The target was the bacterial biotin carboxyl carrier protein of acetyl-CoA carboxylase.

Target sequence: MSTTHDVTSPLPGTFYRAESPSSPPFVEVGASVSVGDTVGLVEVMKMFNPVTAEVAGTVVEICVESEDTVDAGDVLMRVEEG

Starting nanobody, numbered sequentially along the chain: QVQLVESGGGLVQPGGSLRLSCAASGFTSSNIIFAWFRQAPGKEREGVSWLWTPGGITTYVDSVKDRFTISRHNANNTVYLQMNMLKPEDTAIYYCAAAEFDSLRRGEPSEEYWGQGTQVTVSS

Backbone model:
Amino acid sequence: MSTTHDVTSPLPGTFYRAESPSSPPFVEVGASVSVGDTVGLVEVMKMFNPVTAEVAGTVVEICVESEDTVDAGDVLMRVEEG
Amino acid sequence: QVQLVESGGGLVQPGGSLRLSCAASGFTSSNIIFAWFRQAPGKEREGVSWLWTPGGITTYVDSVKDRFTISRHNANNTVYLQMNMLKPEDTAIYYCAAAEFDSLRRGEPSEEYWGQGTQVTVSS
């Protein structure tokens, strides 16, 4: 029926859901995303690295919160393809 | 003792190429990010490229994608930045940096290390 894809952190660091504390989150549960859309940031070594969607679909789960520490490969959110 | 020593900077014409080297030694962990940063005159230091050693994952800032390549030679523990199609806006001091991650600290480096920098000037 449908395929759920994990969006994972490419690097260890600190996860953020928005461009800044005063900005709305890049995505919420239920949001539609396209390939290449920024869905979060991971900060490491004083630089913010965008996390991008690898598939198009609908965000069905957000697994971490802003300011959470993540390792490379940690699941940040899930996207239902389609 | 961790040491990072950069080399390979210089003056080059627009469209030219340079390869920066970073001799890296003394790490006690295999969980390392190697990185190149640059600082242009009057600007803040910015990240250019990262290499995460456990998976060989590389990341680049958009302005250098498809022109710069970060790599690591395991046998001599040297990190490289191959810079092609250089532009005047690439002029900066380039720094090799590393972050070592302890298995006891999730997502936070136990130590960060910085080299002294090597000048790259792109000018006709």
């Amino acid at each position: 029926m449908s395929t759920t894809h994990d969006v994972t952190s490419p690097l260890p660091g600190t996860f953020y859901r928005a461009e800044s504390p005063s900005s709305p989150p890049f995505v919420e549960v239920g949001a539609s995303v396209s390939v290449g859309d920024t869905v979060g940031l991971v900060e490491v070594m004083k630089m913010f690295n965008p996390v991008t969607a690898e598939v198009a679909g609908t965000v069905v789960e957000i697994c971490v919160e802003s300011e959470d520490t993540v390792d490379a490969g940690d699941v940040l959110m899930r996207v239902e393809e389609g | 003792q961790v040491q990072l020593v950069e080399s390979g900077g210089g003056l080059v014409q627009p469209g030219g190429s340079l390869r920066l080297s970073c001799a890296a030694s003394g790490f006690t962990s295999s969980n390392i990010i190697f990185a190149w940063f640059r600082q242009a005159p009057g600007k803040e230091r910015e990240g250019v490229s990262w290499l995460w050693t456990p998976g060989g994952i590389t990341t680049y800032v958009d302005s250098v994608k498809d022109r710069f390549t970060i790599s690591r030679h395991n046998a001599n523990n040297t990190v490289y930045l191959q810079m092609n199609m250089l532009k005047p806006e690439d002029t900066a001091i380039y720094y090799c940096a590393a972050a070592e991650f302890d298995s006891l600290r999730r997502g936070e480096p136990s130590e960060e290390y910085w080299g002294q920098g090597t000048q790259v000037t792109v000018s006709s």

All structures and binding effects here were predicted from computer-generated interfaces, and none was measured.

The first mutant combined I33N in CDR1 with A98V in CDR3. The binder's Ile33 had packed against the target's Pro12, Val44 and Met45, while Ala98 grazed Met45. Of the two designs, the better predicted binder was the starting one, which remained the parent sequence. The mutant could not be placed with confidence, perhaps because a polar amide suited that greasy patch poorly.

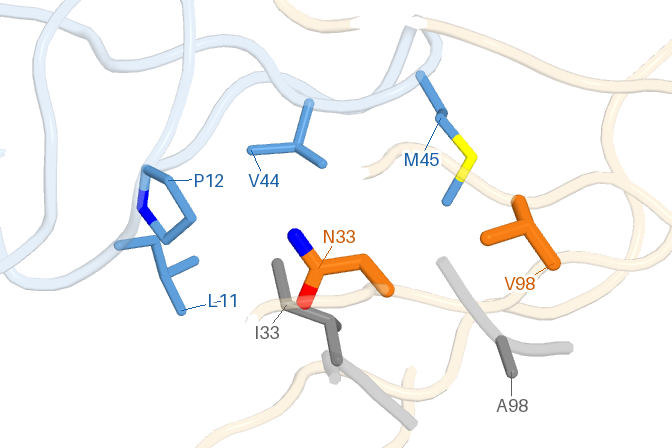
I33N and A98V near the target's Leu11, Pro12, Val44 and Met45, with old side chains gray, new ones orange and target residues blue. The close-ups each come from a single predicted structure, whose polar contacts are dashed; only those that persist from model to model count as bonds in the text.

Next came T59W in CDR2 and R106K in CDR3. Thr59 had only brushed the target's Leu11 and Asn49, while Arg106 formed salt bridges with Asp71 and Asp74. This mutant was predicted to outbind the parent sequence and replaced it. Trp59 packed on Met47, and Lys106 kept the Asp74 bridge, lay against Val70 and Asp71, and made a backbone hydrogen bond to Thr69. The binder's Trp50 gained contact with Leu11 and a hydrogen bond to Asn49, though its Ala35 eased off Met45. Burying more surface while retaining a positive charge probably helped.

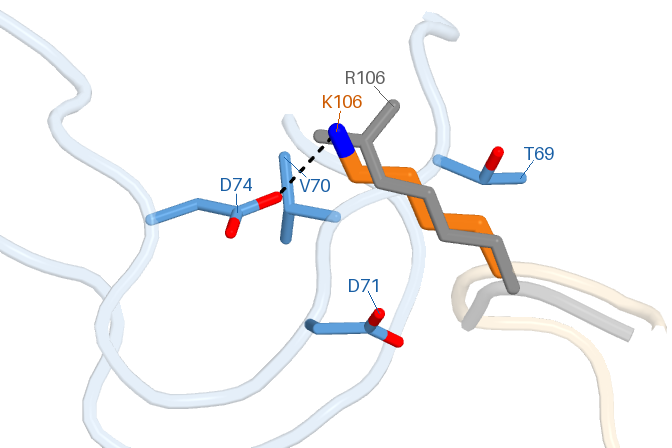
R106K beside the target's Thr69, Val70, Asp71 and Asp74.

W52M and I57M both fell in CDR2, where Trp52 rested on the target's Pro12 and Ala72, and Ile57 just reached Pro10. Put simply, the pair made the modelled binder stick less tightly. No reliable pose emerged. Flat rings stack well on proline, and a flexible methionine may have been a poor substitute at 52.

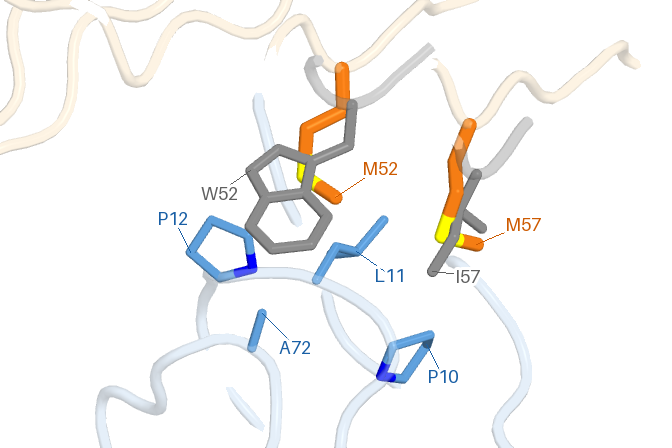
W52M and I57M near the target's Pro10, Leu11, Pro12 and Ala72.

W52Y changed the same tryptophan, this time alongside A99N, whose alanine packed on the target's Met45. Neither mutant nor parent sequence was the clearly better predicted binder, so the parent stayed. Tyr52 covered Pro12 and Ala72 and reached Leu11, and Asn99 still met Met45. Tyrosine apparently could do the tryptophan's job.

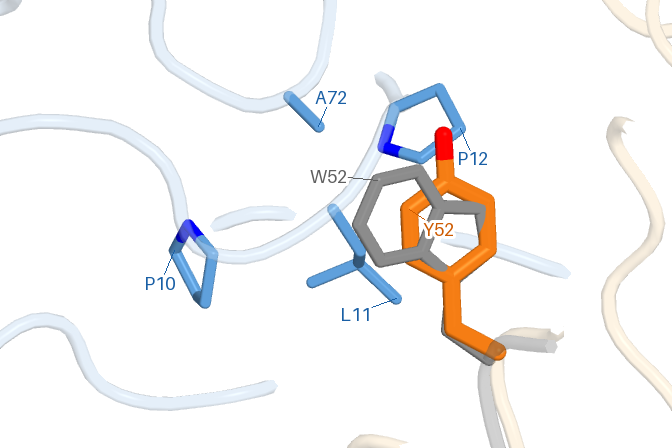
W52Y with the target's Pro10, Leu11, Pro12 and Ala72.

A99G and G107N altered CDR3, where Ala99 touched the target's Met45 and Gly107 made a backbone hydrogen bond to Asp71. The mutant underperformed the parent sequence in the prediction, and its placement was uncertain. Glycine at 99 removed a packing methyl, while a side chain at 107 may have disturbed a close backbone approach.

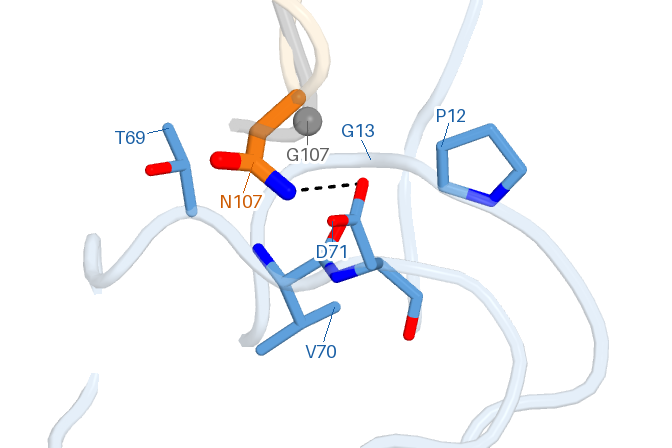
G107N near the target's Pro12, Gly13, Thr69, Val70 and Asp71.

A99T was paired with F101G, changing the alanine on the target's Met45 and a CDR3 phenylalanine on Pro12. Together they were expected to loosen the binder's grip. There was no trustworthy pose to inspect, but losing the whole ring from Pro12 seemed a likely cost.

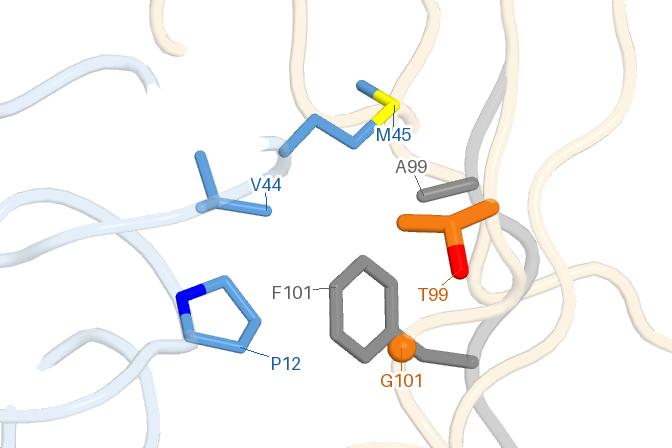
A99T and F101G near the target's Pro12, Val44 and Met45.

G107I and E108Q replaced the glycine bonded to the target's Asp71 and its neighbor, which skimmed Thr69. Between this mutant and the parent sequence, the prediction favored the parent. The complex was poorly defined. A branched isoleucine may have been hard to fit where the backbone came so near the target.

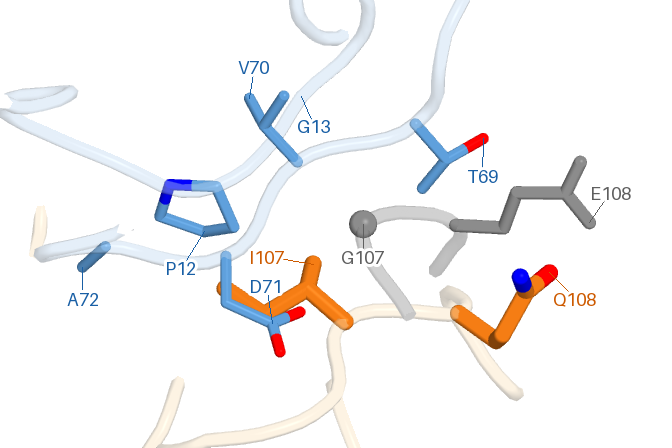
G107I and E108Q near the target's Pro12, Gly13, Thr69, Val70, Asp71 and Ala72.

I57L and F101L put leucines in place of the isoleucine at the edge of the target's Pro10 and the phenylalanine on Pro12. The resulting binder was computed to fall short of the parent sequence and had no dependable pose. Leucine is hydrophobic but lacks a flat face, so shape may have mattered at 101.

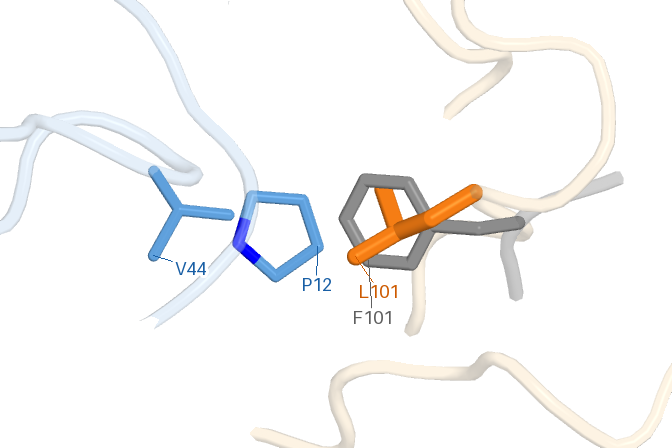
F101L beside the target's Pro12 and Val44.

In CDR1, N31I and I33L changed an asparagine that brushed the target's Pro12 and the isoleucine packed on Pro12 and Val44. The mutant was predicted to hold the target less tightly. Its binding mode was unresolved, leaving it open whether altered branching at 33 or a new hydrophobe at 31 was responsible.

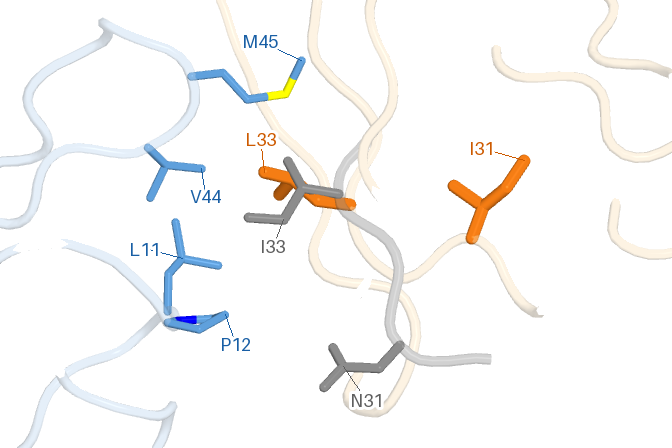
I33L and N31I near the target's Leu11, Pro12, Val44 and Met45.

I57D and F101D placed acids where the binder had grazed the target's Pro10 and packed on Pro12. Of the two sequences, the parent was again the better modelled binder. No convincing complex formed. Carboxylates are costly to bury against proline, and the target's Asp71 and Asp74 may have added repulsion.

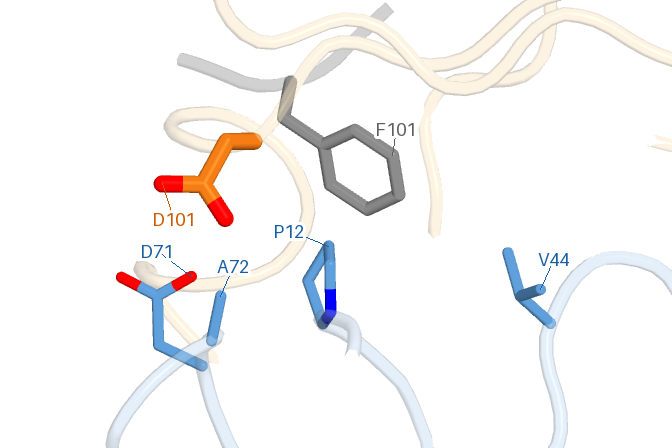
F101D near the target's Pro12, Val44, Asp71 and Ala72.

W52F came with G107N, altering the ring on the target's Pro12 and Ala72 and the glycine bonded to Asp71. This mutant was predicted to trail the parent sequence, and its pose was unreliable. Since G107N had already appeared in a weaker mutant, the result said little about phenylalanine at 52.

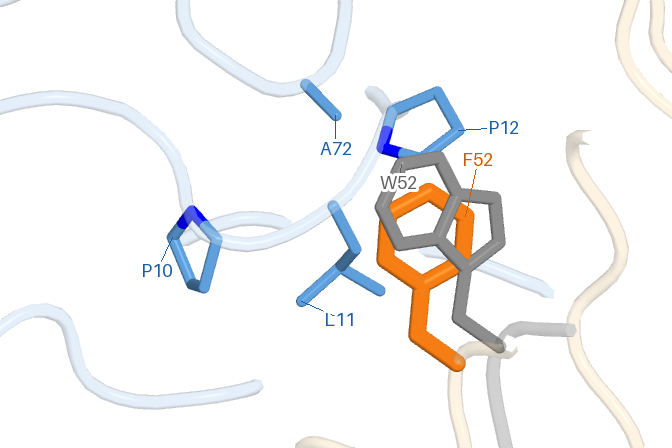
W52F with the target's Pro10, Leu11, Pro12 and Ala72.

A98P and G107Q replaced an alanine in slight contact with the target's Met45 and, once more, the glycine at Asp71. In the model, they made the binder stick far less tightly, with no credible pose. Proline may have distorted the strand leading into CDR3, on top of any crowding from glutamine.

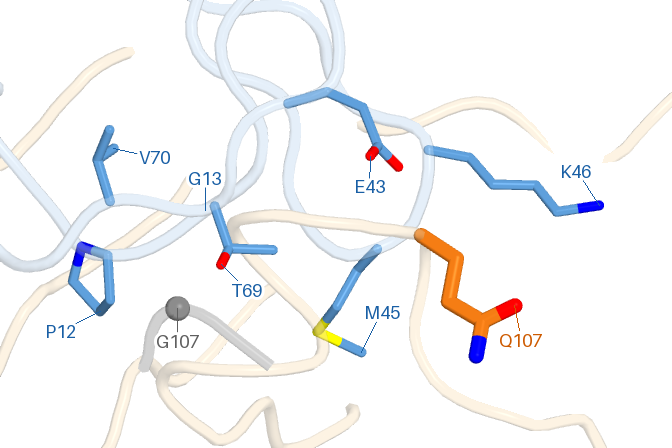
G107Q laid onto the parent sequence's pose, near the target's Pro12, Gly13, Thr69 and Val70.

E108V and E112I removed CDR3 glutamates that lay at the fringes of the target's Thr69 and Met45, respectively. Here the better predicted binder was the mutant, which became the parent sequence. Val108 still only skimmed Thr69, but Ile112 packed on Met45. That hydrophobic contact was a plausible gain, as was shedding negative charge against an acidic target, though the mutations were not tested separately.

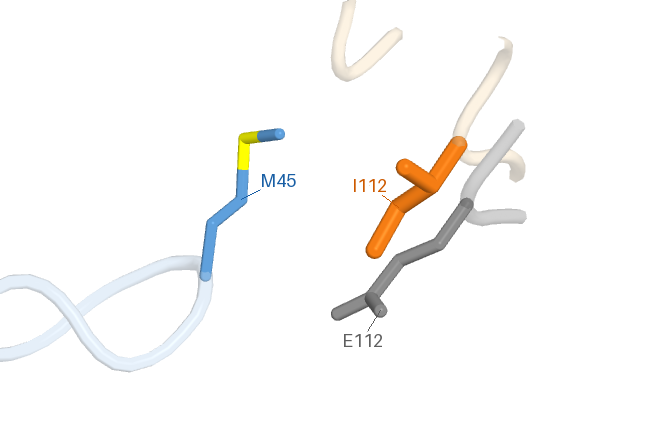
E112I beside the target's Met45.

A35V and G107A modestly enlarged a CDR1 alanine that grazed the target's Met47 and the glycine bonded to Asp71. The mutant was computed to underperform the parent sequence. Val35 packed on Met45 and Met47, Ala107 kept the hydrogen bond and met Thr69 and Val70, and the binder's Trp52 reached Leu11. However, its Ile33 lost Pro12 and Val44, and its Phe37 lost Met45. The extra bulk seemed to have displaced established packing.

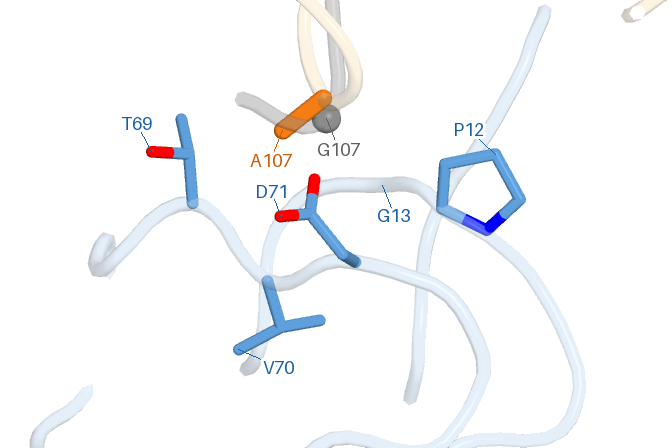
G107A near the target's Pro12, Gly13, Thr69, Val70 and Asp71.

A35F and G107I put larger side chains at those same sites, beside the target's Met47 and Asp71. The pair was predicted to weaken the binder's hold greatly. No pose could be trusted, but the larger drop was consistent with limited room at one or both positions.

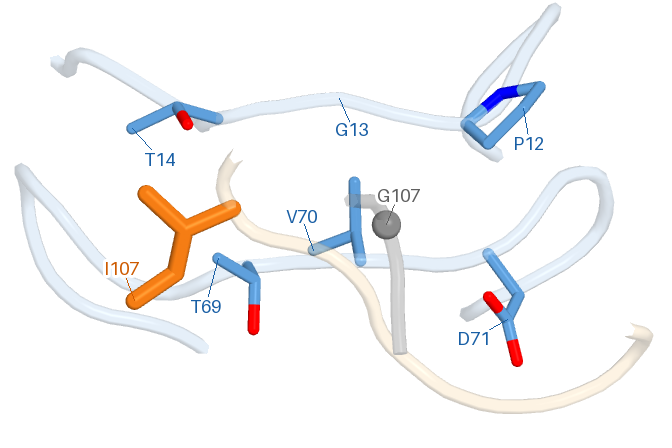
G107I laid onto the parent sequence's pose, near the target's Pro12, Gly13, Thr14, Thr69, Val70 and Asp71.

W50I and I57Y returned to CDR2. Trp50 had packed on the target's Leu11, Met47 and Asn49 and hydrogen-bonded to Asn49, while Ile57 barely reached Pro10. Of the two designs, the mutant was by far the better predicted binder and became the parent sequence. Ile50 retained Leu11 and Met47, and Tyr57 spread over Pro10, Leu11 and Asn49, taking over the hydrogen bond. The binder's Trp52 gained Leu11 and its Trp59 gained Asn49, while Ile33 lost Leu11 and Ala99 lost Met45. Shrinking position 50 may have made room for the tyrosine, which offered both a ring and a hydroxyl, unlike the methionine, leucine and aspartate tried at 57.

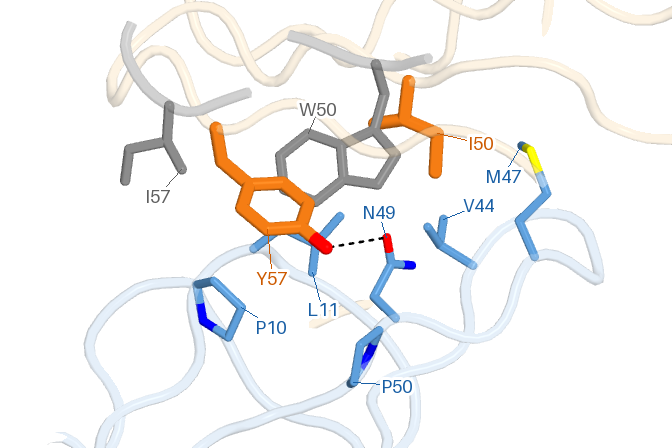
W50I and I57Y among the target's Pro10, Leu11, Val44, Met47, Asn49 and Pro50.

I33V and S103P changed the isoleucine on the target's Pro12 and Val44 and a CDR3 serine with no steady contact. The mutant roughly matched the parent sequence in predicted binding and was not kept. Val33 packed on Val44 and Met45, Pro103 brushed Asp71, and the binder's Phe101 reached Val44. Its Lys106 stopped packing on Thr69 and its Trp114 left Met45, so gains and losses apparently cancelled.

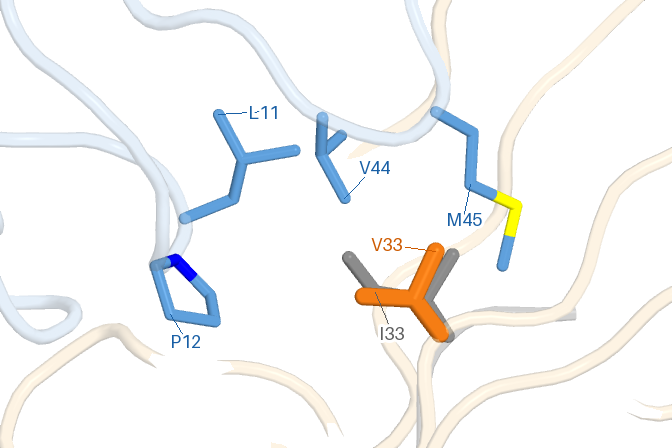
I33V near the target's Leu11, Pro12, Val44 and Met45.

S30D, at a CDR1 serine with no lasting target contact, was combined with I33V, again at the isoleucine on Pro12 and Val44. The binder was expected to stick about as tightly as before, and the parent sequence stayed. Asp30 remained clear of the target, and Val33 packed on Pro12 and Met45. The binder's Ala35 and Ala99 gained Met45, while Trp114 lost it and Ile50 lost Leu11. Valine, beta-branched like isoleucine, seemed an adequate stand-in.

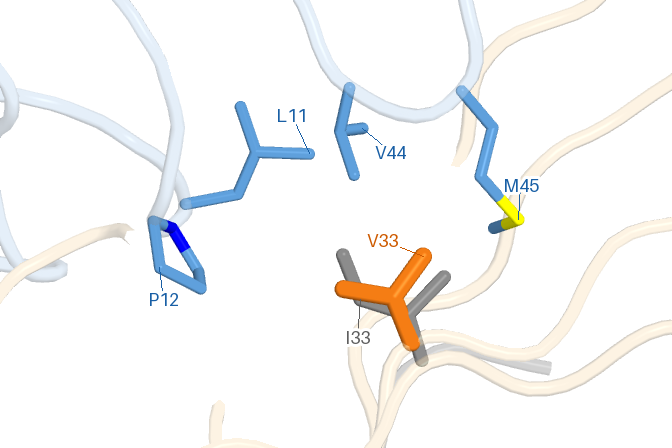
I33V, made with S30D, beside the target's Leu11, Pro12, Val44 and Met45.

The best design overall carried W50I, I57Y, T59W, R106K, E108V and E112I. It had a confidently modelled interface and was predicted to bind far better than the starting nanobody.

Final sequence: QVQLVESGGGLVQPGGSLRLSCAASGFTSSNIIFAWFRQAPGKEREGVSILWTPGGYTWYVDSVKDRFTISRHNANNTVYLQMNMLKPEDTAIYYCAAAEFDSLRKGVPSEIYWGQGTQVTVSS

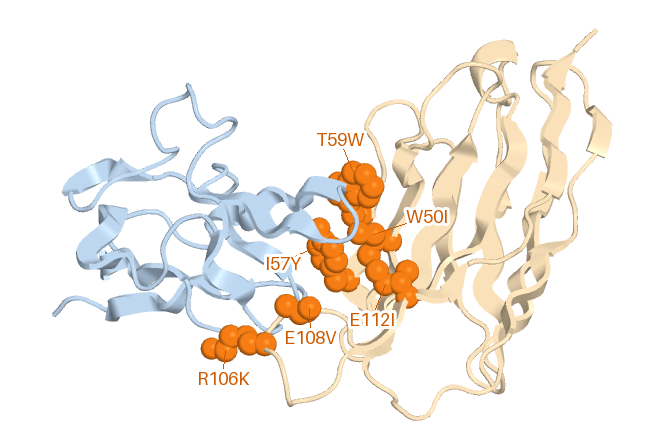
The final complex, with the target pale blue, the binder pale orange and side chains differing from the start as orange spheres.

The predictions favored a binder that covered the target's exposed hydrophobic residues with well-fitted side chains. The target's Pro12 was best served by tryptophan or tyrosine at binder position 52, phenylalanine at 101, and isoleucine or valine at 33. The surface formed by Pro10, Leu11, Met47 and Asn49 suited a compact Ile50 together with a hydrogen-bonding Tyr57 and a broad Trp59. The target's Met45 took nonpolar packing from the binder's Phe37, Ile112 and Trp114. Along the target's Thr69 to Asp74, the favored arrangement was a positive Lys106 for the salt bridge, Gly107 for the backbone hydrogen bond, and an uncharged Val108 against Thr69.

The predictions argued against any side chain at 107, added bulk at 35, changes at 98, loss of the rings at 52 and 101, and acids facing the target's prolines. Because every mutant carried a pair of mutations, these preferences remained inferences, best supported where they recurred with different partners, as at 101 and 107.